Mutating a minibinder against a DUF3828 domain-containing protein

The starting design is a helical minibinder of 94 residues, and its target is a DUF3828 domain-containing protein from Alphaproteobacteria. All structures and binding effects here are model predictions, not experimental findings.

Target sequence: MRTLRPLLLFALGFMLAACGEAKPEADALRAAAVFYDIVLSARSSGVPDADMRARLRPVISSDLDSLLSQAAEAERRHTERVNNSEPPYLQGDIFSSLFEGATAYEIGTCDGDERRMQCEAMLAHEAEEPVQWTDRLVLVANGGPEDRRWLVDDILYGGDWDFASKGTLKSSLRAVIAEEE

Starting design: MSYEMSRDDYLYFLLRRVKLSVENISKKSVRRFFRYYVSDVNDVDALERLIKKAEELKESAKDDEENREKKIEILDIILEELRKLLAEAKEKKR

A model of the two together, with the target as the first chain:
């Protein structure tokens, strides 16, 4: 025990250094998880409303927040123009390949550098006919190495079935904005 | 979590998916869509509006060099199915 006290202090010090050391990938993974916690809990359809956008704002990039706000205004103008006789341009869960959205998630590998990450978002819809797919979450860093924050910037849809969302979340939002210019 | 979507809202969804991302859509999947998700749509005014939108989308697809043939092919099937639903809806109104 006496000869192990220095080893225990080194091991504890080593473990504290390892536990206190955050890798960019691990921080991005945690940010991705916070994002999907918000999205799955809300289970919204279409462009999120003002309350949902406020919940998302701390965890998304300013670019994505701006596109969501512009798409929301475009949808409002569309609904007004058609006197509410048509549904919104974007229907269903826009944060997943699956229209119904996910009921569960697991964040897989995150790859990138200190400024930009992509994370595998392994999603599932748990129902009588279960569906599983992988989307890719794009994250960008805000701040420097000591106060870096990872913010969701885009989603690359990865579903490959008929009627899966295709392309990216940003491209879908831009298309809606363009429709009501 | 309350999310409600009418049966004819699914038809707008289909048309918008054709406009934005037709590559995932097959003739077979469109016919299944009409059989299982929207076979009971019977609003004549809604069906007439949807046919007009499908015709407009087919006209605009001519300018899509990348997906022109696929969009026209899929929209022809959609129009066929919509016209069947419209005819059925008009019979039920008698």
């Amino acid at each position: 025990m006496r000869t192990l006290r220095p080893l225990l202090l080194f091991a504890l010090g080593f473990m504290l250094a390892a536990c206190g050391e955050a890798k960019p990938e691990a921080d991005a993974l945690r940010a991705a998880a916070v994002f999907y916690d918000i999205v799955l809990s809300a289970r919204s359809s279409g462009v999120p409303d003002a309350d949902m956008r406020a919940r998302l704002r701390p965890v998304i990039s300013s670019d994505l927040d701006s596109l969501l706000s512009q798409a929301a205004e475009a949808e409002r103008r569309h609904t007004e123009r058609v006197n509410n006789s048509e549904p919104p341009y974007l229907q269903g869960d826009i944060f997943s390949s699956l229209f119904e959205g996910a009921t569960a998630y697991e964040i897989g590998t995150c790859d990138g550098d200190e400024r930009r990450m992509q994370c595998e978002a392994m999603l599932a819809h748990e129902a009588e006919e279960p569906v599983q797919w992988t989307d890719r979450l794009v994250l960008v860093a805000n701040g420097g190495p000591e106060d870096r924050r990872w913010l969701v910037d885009d989603i690359l849809y990865g579903g490959d079935w008929d009627f899966a969302s295709k392309g990216t979340l940003k491209s879908s939002l831009r298309a809606v904005i363009a429709e009501e210019e | 979590m309350s999310y409600e979507m009418s049966r004819d809202d699914y038809l707008y969804f289909l048309l918008r998916r054709v406009k934005l991302s037709v590559e995932n859509i097959s003739k077979k999947s469109v016919r299944r869509f009409f059989r299982y998700y929207v076979s009971d749509v019977n609003d004549v005014d809604a069906l007439e509006r949807l046919i007009k939108k499908a015709e407009e989308l087919k006209e605009s697809a001519k300018d899509d060099e990348e997906n022109r043939e696929k969009k026209i092919e899929i929209l022809d099937i959609i129009l066929e199915e919509l016209r069947k639903l419209l005819a059925e809806a008009k019979e039920k109104k008698r």

The binder's first helix lies along target loops carrying E86 to Q91, F99 and D162 to K166. Binder F13, L14, R17, I25, S29 and F33 gather around the target's F163, while binder K19 and K53 form salt bridges with target E179 and E86, respectively. Each mutant is made from, and compared with, the best design so far, called the incumbent.

Mutant 1 changes Y to H at position 3, in the binder's opening loop, where the tyrosine touches target S45 and F99. How should it rank against the incumbent?

Result: Level, in predicted binding. The histidine only grazes target P88, and binder M5 loses target Q91, so these contacts seem to matter little. The starting design stays.

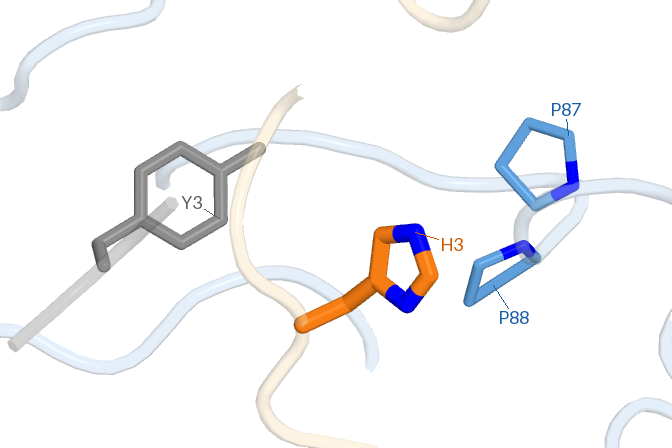
Y to H at position 3 near target P87 and P88, with the old binder laid onto the new pose, the old side chain gray, the new orange and the target blue. The close-ups each come from a single predicted structure, whose polar contacts are dashed; some don't hold up in repeat predictions, and the text doesn't count them.

Mutant 2 changes R to Y at position 17, in the first helix. The arginine lies against target F163 and hydrogen-bonds to the backbone of F163 and A164. What is your verdict?

Result: Very favourable; predicted binding rises sharply, making this the incumbent. The tyrosine keeps the F163 packing and the A164 bond, although binder R16 loses its salt bridge to target E86 and its bonds to the P87 and P88 backbone. An aromatic ring probably suits F163 better than a flexible, charged side chain does.

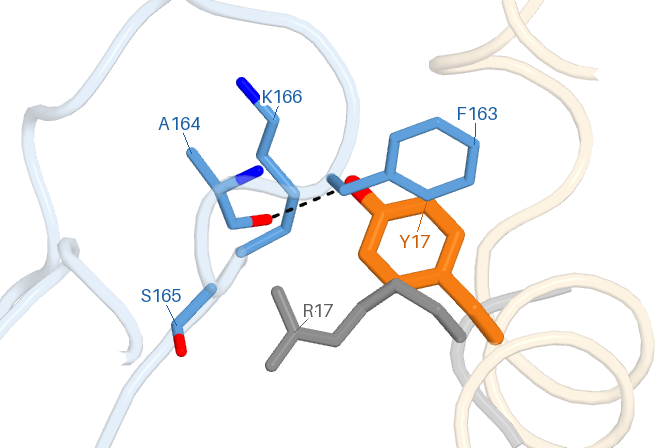
R to Y at position 17, with target F163, A164, S165 and K166.

Mutant 3 changes S to D at position 29, where the second helix rests against target D162. Would the complex be more or less stable?

Result: Much less stable, by prediction, so the mutation is dropped. The aspartate touches target F163, and binder L20 reaches target A175, but a negative charge now sits close to D162. Repulsion is the likely cost.

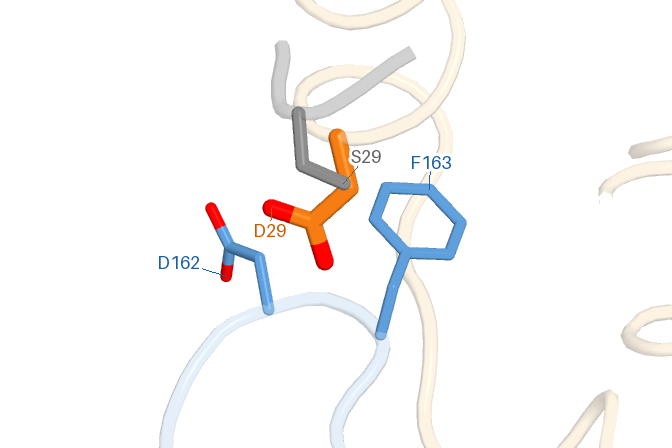
S to D at position 29, with target D162 and F163.

Mutant 4 changes F to I at position 13 and S to P at position 29. The first-helix phenylalanine contacts target F99 and F163, and the serine contacts D162. Does binding drop?

Result: Yes, predicted binding drops steeply, and the incumbent stays. No reliable pose emerges. Removing the ring or putting proline in a helix could each be responsible.

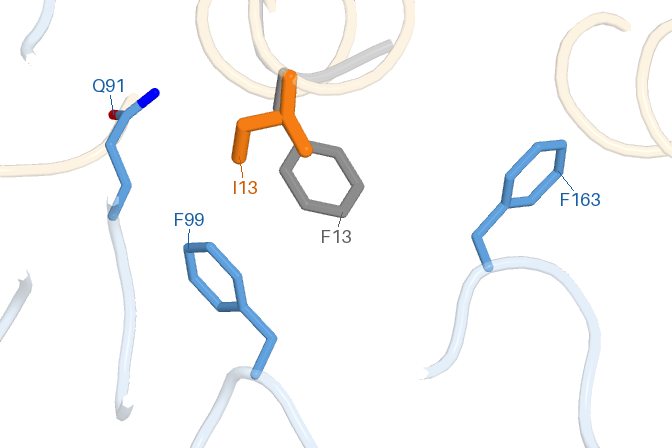
F to I at position 13, with target Q91, F99 and F163.

Mutant 5 changes R to M at position 16 and I to L at position 25. The arginine rests on target Y89, and the isoleucine, in the loop after the first helix, on F163. Could you check whether this makes a stronger partner?

Result: No, a far weaker one is predicted, and it is discarded. Both contacts survive, and binder K19 and L20 gain packing on target E179 and A175, so the contacts do not explain the loss. Removing a positive charge near acidic target residues may contribute.

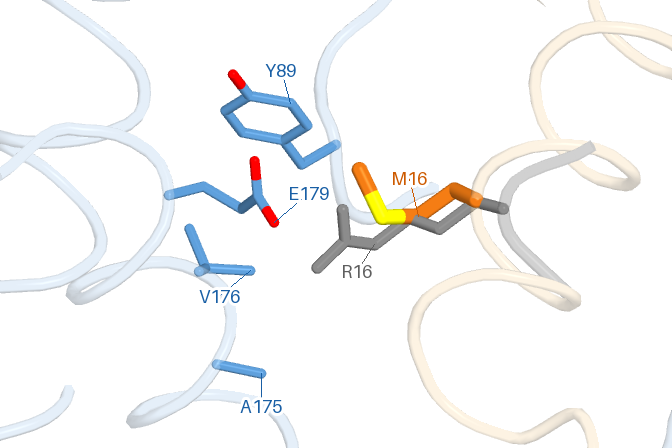
R to M at position 16, with target Y89, A175, V176 and E179.

Mutant 6 changes K to R at position 19, the first-helix lysine paired with target E179. Where should it rank?

Result: Level with the incumbent in predicted binding, so the lysine stays. Arginine keeps the salt bridge, and binder S29 gains a hydrogen bond to target D162. Either positive side chain appears to serve.

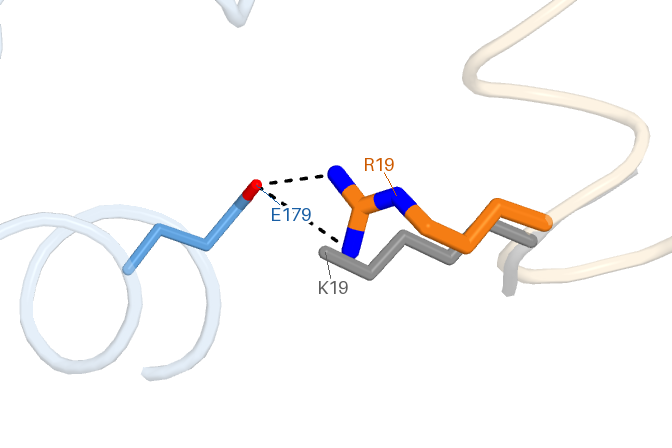
K to R at position 19, with target E179.

Mutant 7 changes Y to F at position 10, F to D at position 13 and E to K at position 88. Binder Y10 touches target F99, and F13 touches F99 and F163, while binder E88, in the fourth helix, has no lasting contact. What verdict would you give?

Result: Very unfavourable; predicted binding falls far, and none is kept. The pose is too uncertain to read. A charge between two target phenylalanines is a plausible cause, though the mutations are not separated.

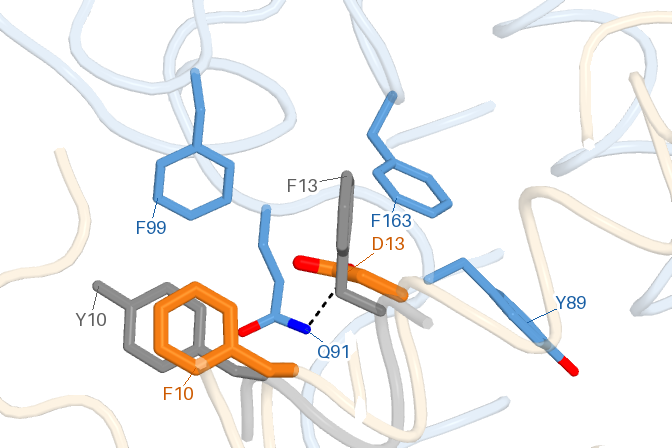
F to D at position 13 and Y to F at position 10, with target Y89, Q91, F99 and F163.

Mutant 8 changes D to W at position 9 and S to N at position 21, both in the first helix. The aspartate touches target P87 and has a backbone hydrogen bond with Q91, while the serine brushes K166. Does the complex gain or lose stability?

Result: It is predicted to be more stable and becomes the incumbent. The tryptophan keeps the bond and covers both P87 and P88, and the asparagine settles against K166. Aromatic rings pack well on prolines, but either mutation may supply the gain.

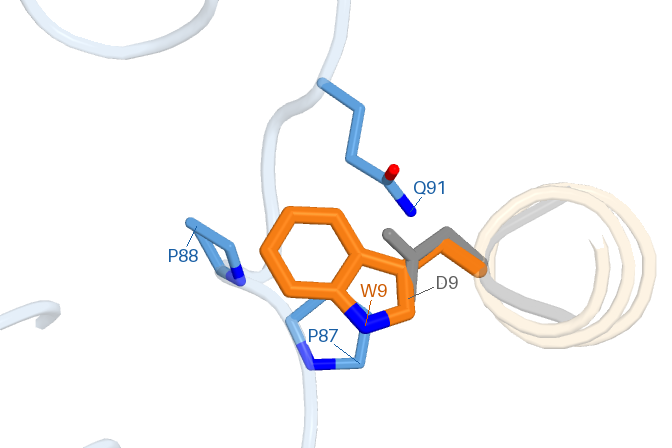
D to W at position 9, with target P87, P88 and Q91.

Mutant 9 changes D to W at position 8, Y to L at position 10 and N to Y at position 24, all in the first helix. The aspartate has no regular contact, the tyrosine meets target F99, and the asparagine meets K166. Does binding drop?

Result: No, predicted binding climbs, and all three are carried forward. W8 skims target S85 and P87, L10 holds F99, and Y24 lies against K166. Elsewhere, binder S29 gains target F163 and binder R49 bonds to the target's S85 backbone, while binder K53 loses packing on E86. Extra nonpolar contact may help, but no mutation can be credited alone.

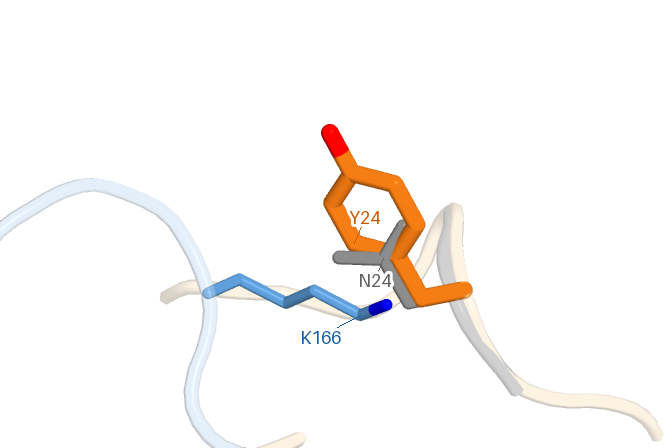
N to Y at position 24, with target K166.

Mutant 10 changes I to V at position 25, the loop residue touching target F163. Is this a stronger partner?

Result: No, an equivalent one by prediction, so isoleucine stays. The shorter valine makes no consistent target contact, suggesting that this contact is dispensable.

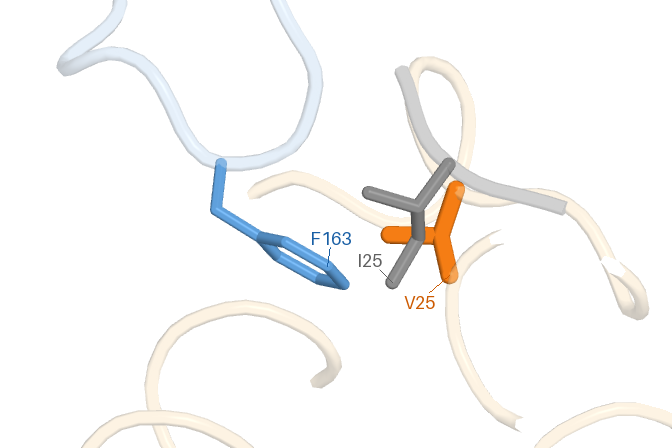
I to V at position 25, with target F163.

Mutant 11 changes Y to F at position 12, F to M at position 13 and S to H at position 29. Y12 lies on target E86 and P87, F13 spans F99 and F163, and S29 touches F163 and hydrogen-bonds to D162. How should it rank?

Result: Far below the incumbent in predicted binding, so it is set aside. F12 keeps its contacts, M13 trades F163 for Q91, and H29 keeps its packing but loses the hydrogen bond. Binder L10 leaves target F99, while binder R32 gains a salt bridge to D162. Poorer packing on the two phenylalanines may be to blame.

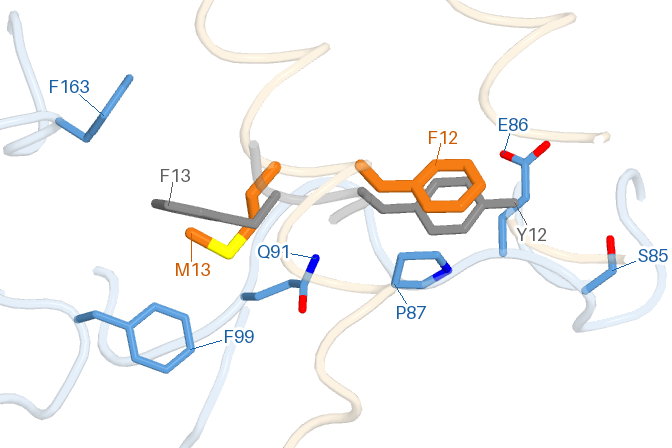
Y to F at position 12 and F to M at position 13, with target S85, E86, P87, Q91, F99 and F163.

Mutant 12 changes M to L at position 1 and I to M at position 25, loop residues that touch target E100 and F163, respectively. What is the verdict?

Result: Neutral; predicted binding is flat, and the incumbent remains. L1 loses its contact, M25 only brushes F163, and binder R32 pairs with target D162. Both positions look peripheral.

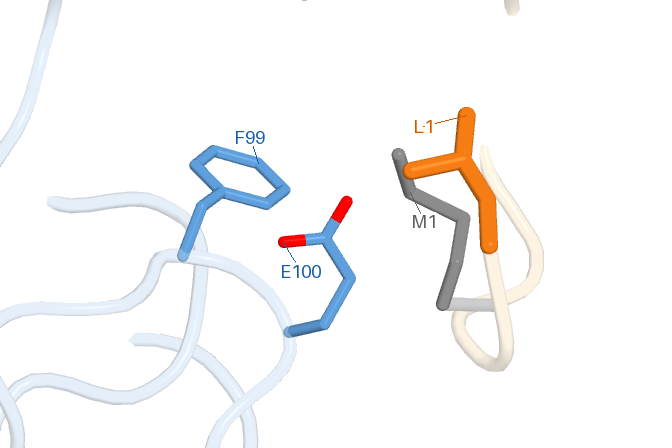
M to L at position 1, with target F99 and E100.

Mutant 13 changes Y to W at position 17 and K to L at position 19. The tyrosine contacts target F163 and A164, bonding to the latter's backbone, and the lysine pairs with E179. Would the complex be more or less stable?

Result: Much less stable in the prediction, so neither is kept. There is no dependable pose. Tryptophan may be too bulky here, and leucine cannot form the salt bridge; either could matter.

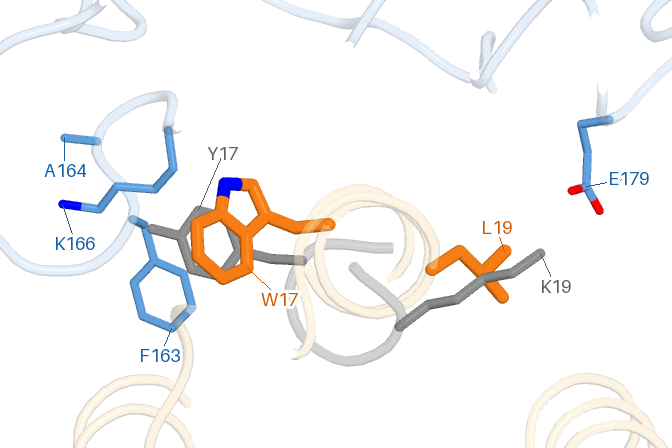
Y to W at position 17 and K to L at position 19, with target F163, A164, K166 and E179.

Mutant 14 changes Y to W at position 12 and R to Y at position 16. Y12 touches target E86 and P87, while R16 rests on Y89 and, in this incumbent, pairs with E179. Does binding drop?

Result: Yes, predicted binding drops heavily, and the incumbent stands. W12 keeps its contacts, and Y16 hydrogen-bonds to target H78, E86 and the P87 backbone while packing along P87 to Y89. However, its salt bridge is gone, and binder L10 and N21 lose target F99 and K166. These losses may outweigh the new bonds.

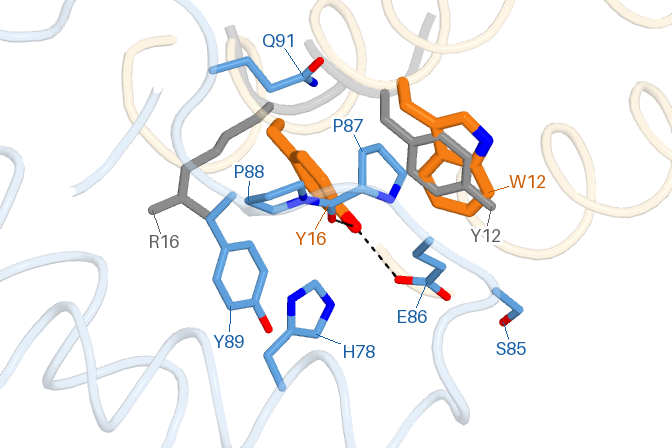
R to Y at position 16 and Y to W at position 12, with target H78, S85, E86, P87, P88, Y89 and Q91.

Mutant 15 changes F to R at position 13 and R to D at position 16. F13 spans target F99 and F163, and R16 engages Y89 and E179. Does the target get a stronger partner?

Result: No, a much weaker one is predicted, and it is not kept. R13 retains only F99, and D16 hardly reaches Y89 and has no salt bridge. Both the lost ring and the reversed charge probably cost something.

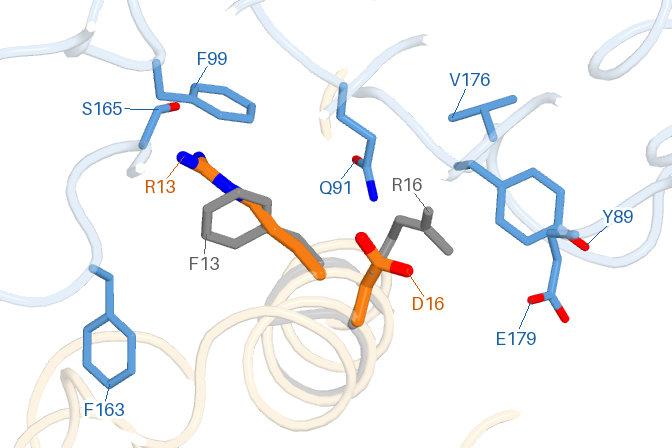
F to R at position 13 and R to D at position 16, with target Y89, Q91, F99, F163, S165, V176 and E179.

The best design overall is mutant 9, carrying W8, W9, L10, Y17, N21 and Y24. Its predicted binding is far better than the starting design's, and its interface is modelled with confidence.

Final design: MSYEMSRWWLLYFLLRYVKLNVEYISKKSVRRFFRYYVSDVNDVDALERLIKKAEELKESAKDDEENREKKIEILDIILEELRKLLAEAKEKKR

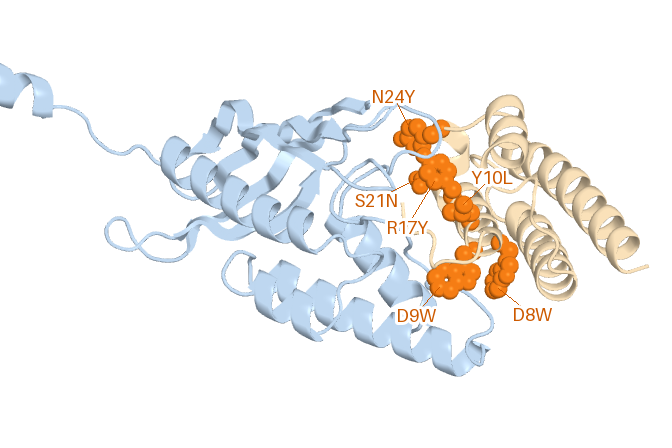
The whole final complex, with the target pale blue, the binder pale orange and side chains that differ from the start as orange spheres.

For this target, the predictions favor aromatic and nonpolar packing around F99 and F163, flanked by positive charge. Tyrosine at binder position 17 is the clearest gain. Phenylalanine at 13 and arginine at 16 look worth keeping, since every mutant replacing either fares far worse, though always alongside other mutations. Position 19 suits lysine or arginine facing target E179, and position 29 suits a small serine beside D162. W9 on the target's prolines, L10 on F99, and N21 and Y24 on K166 are favored as parts of combinations, while positions 1, 3 and 25 appear tolerant. The predictions argue against an acid beside D162, and against giving up the ring at 13 or the positive charge at 16, even in exchange for more contacts.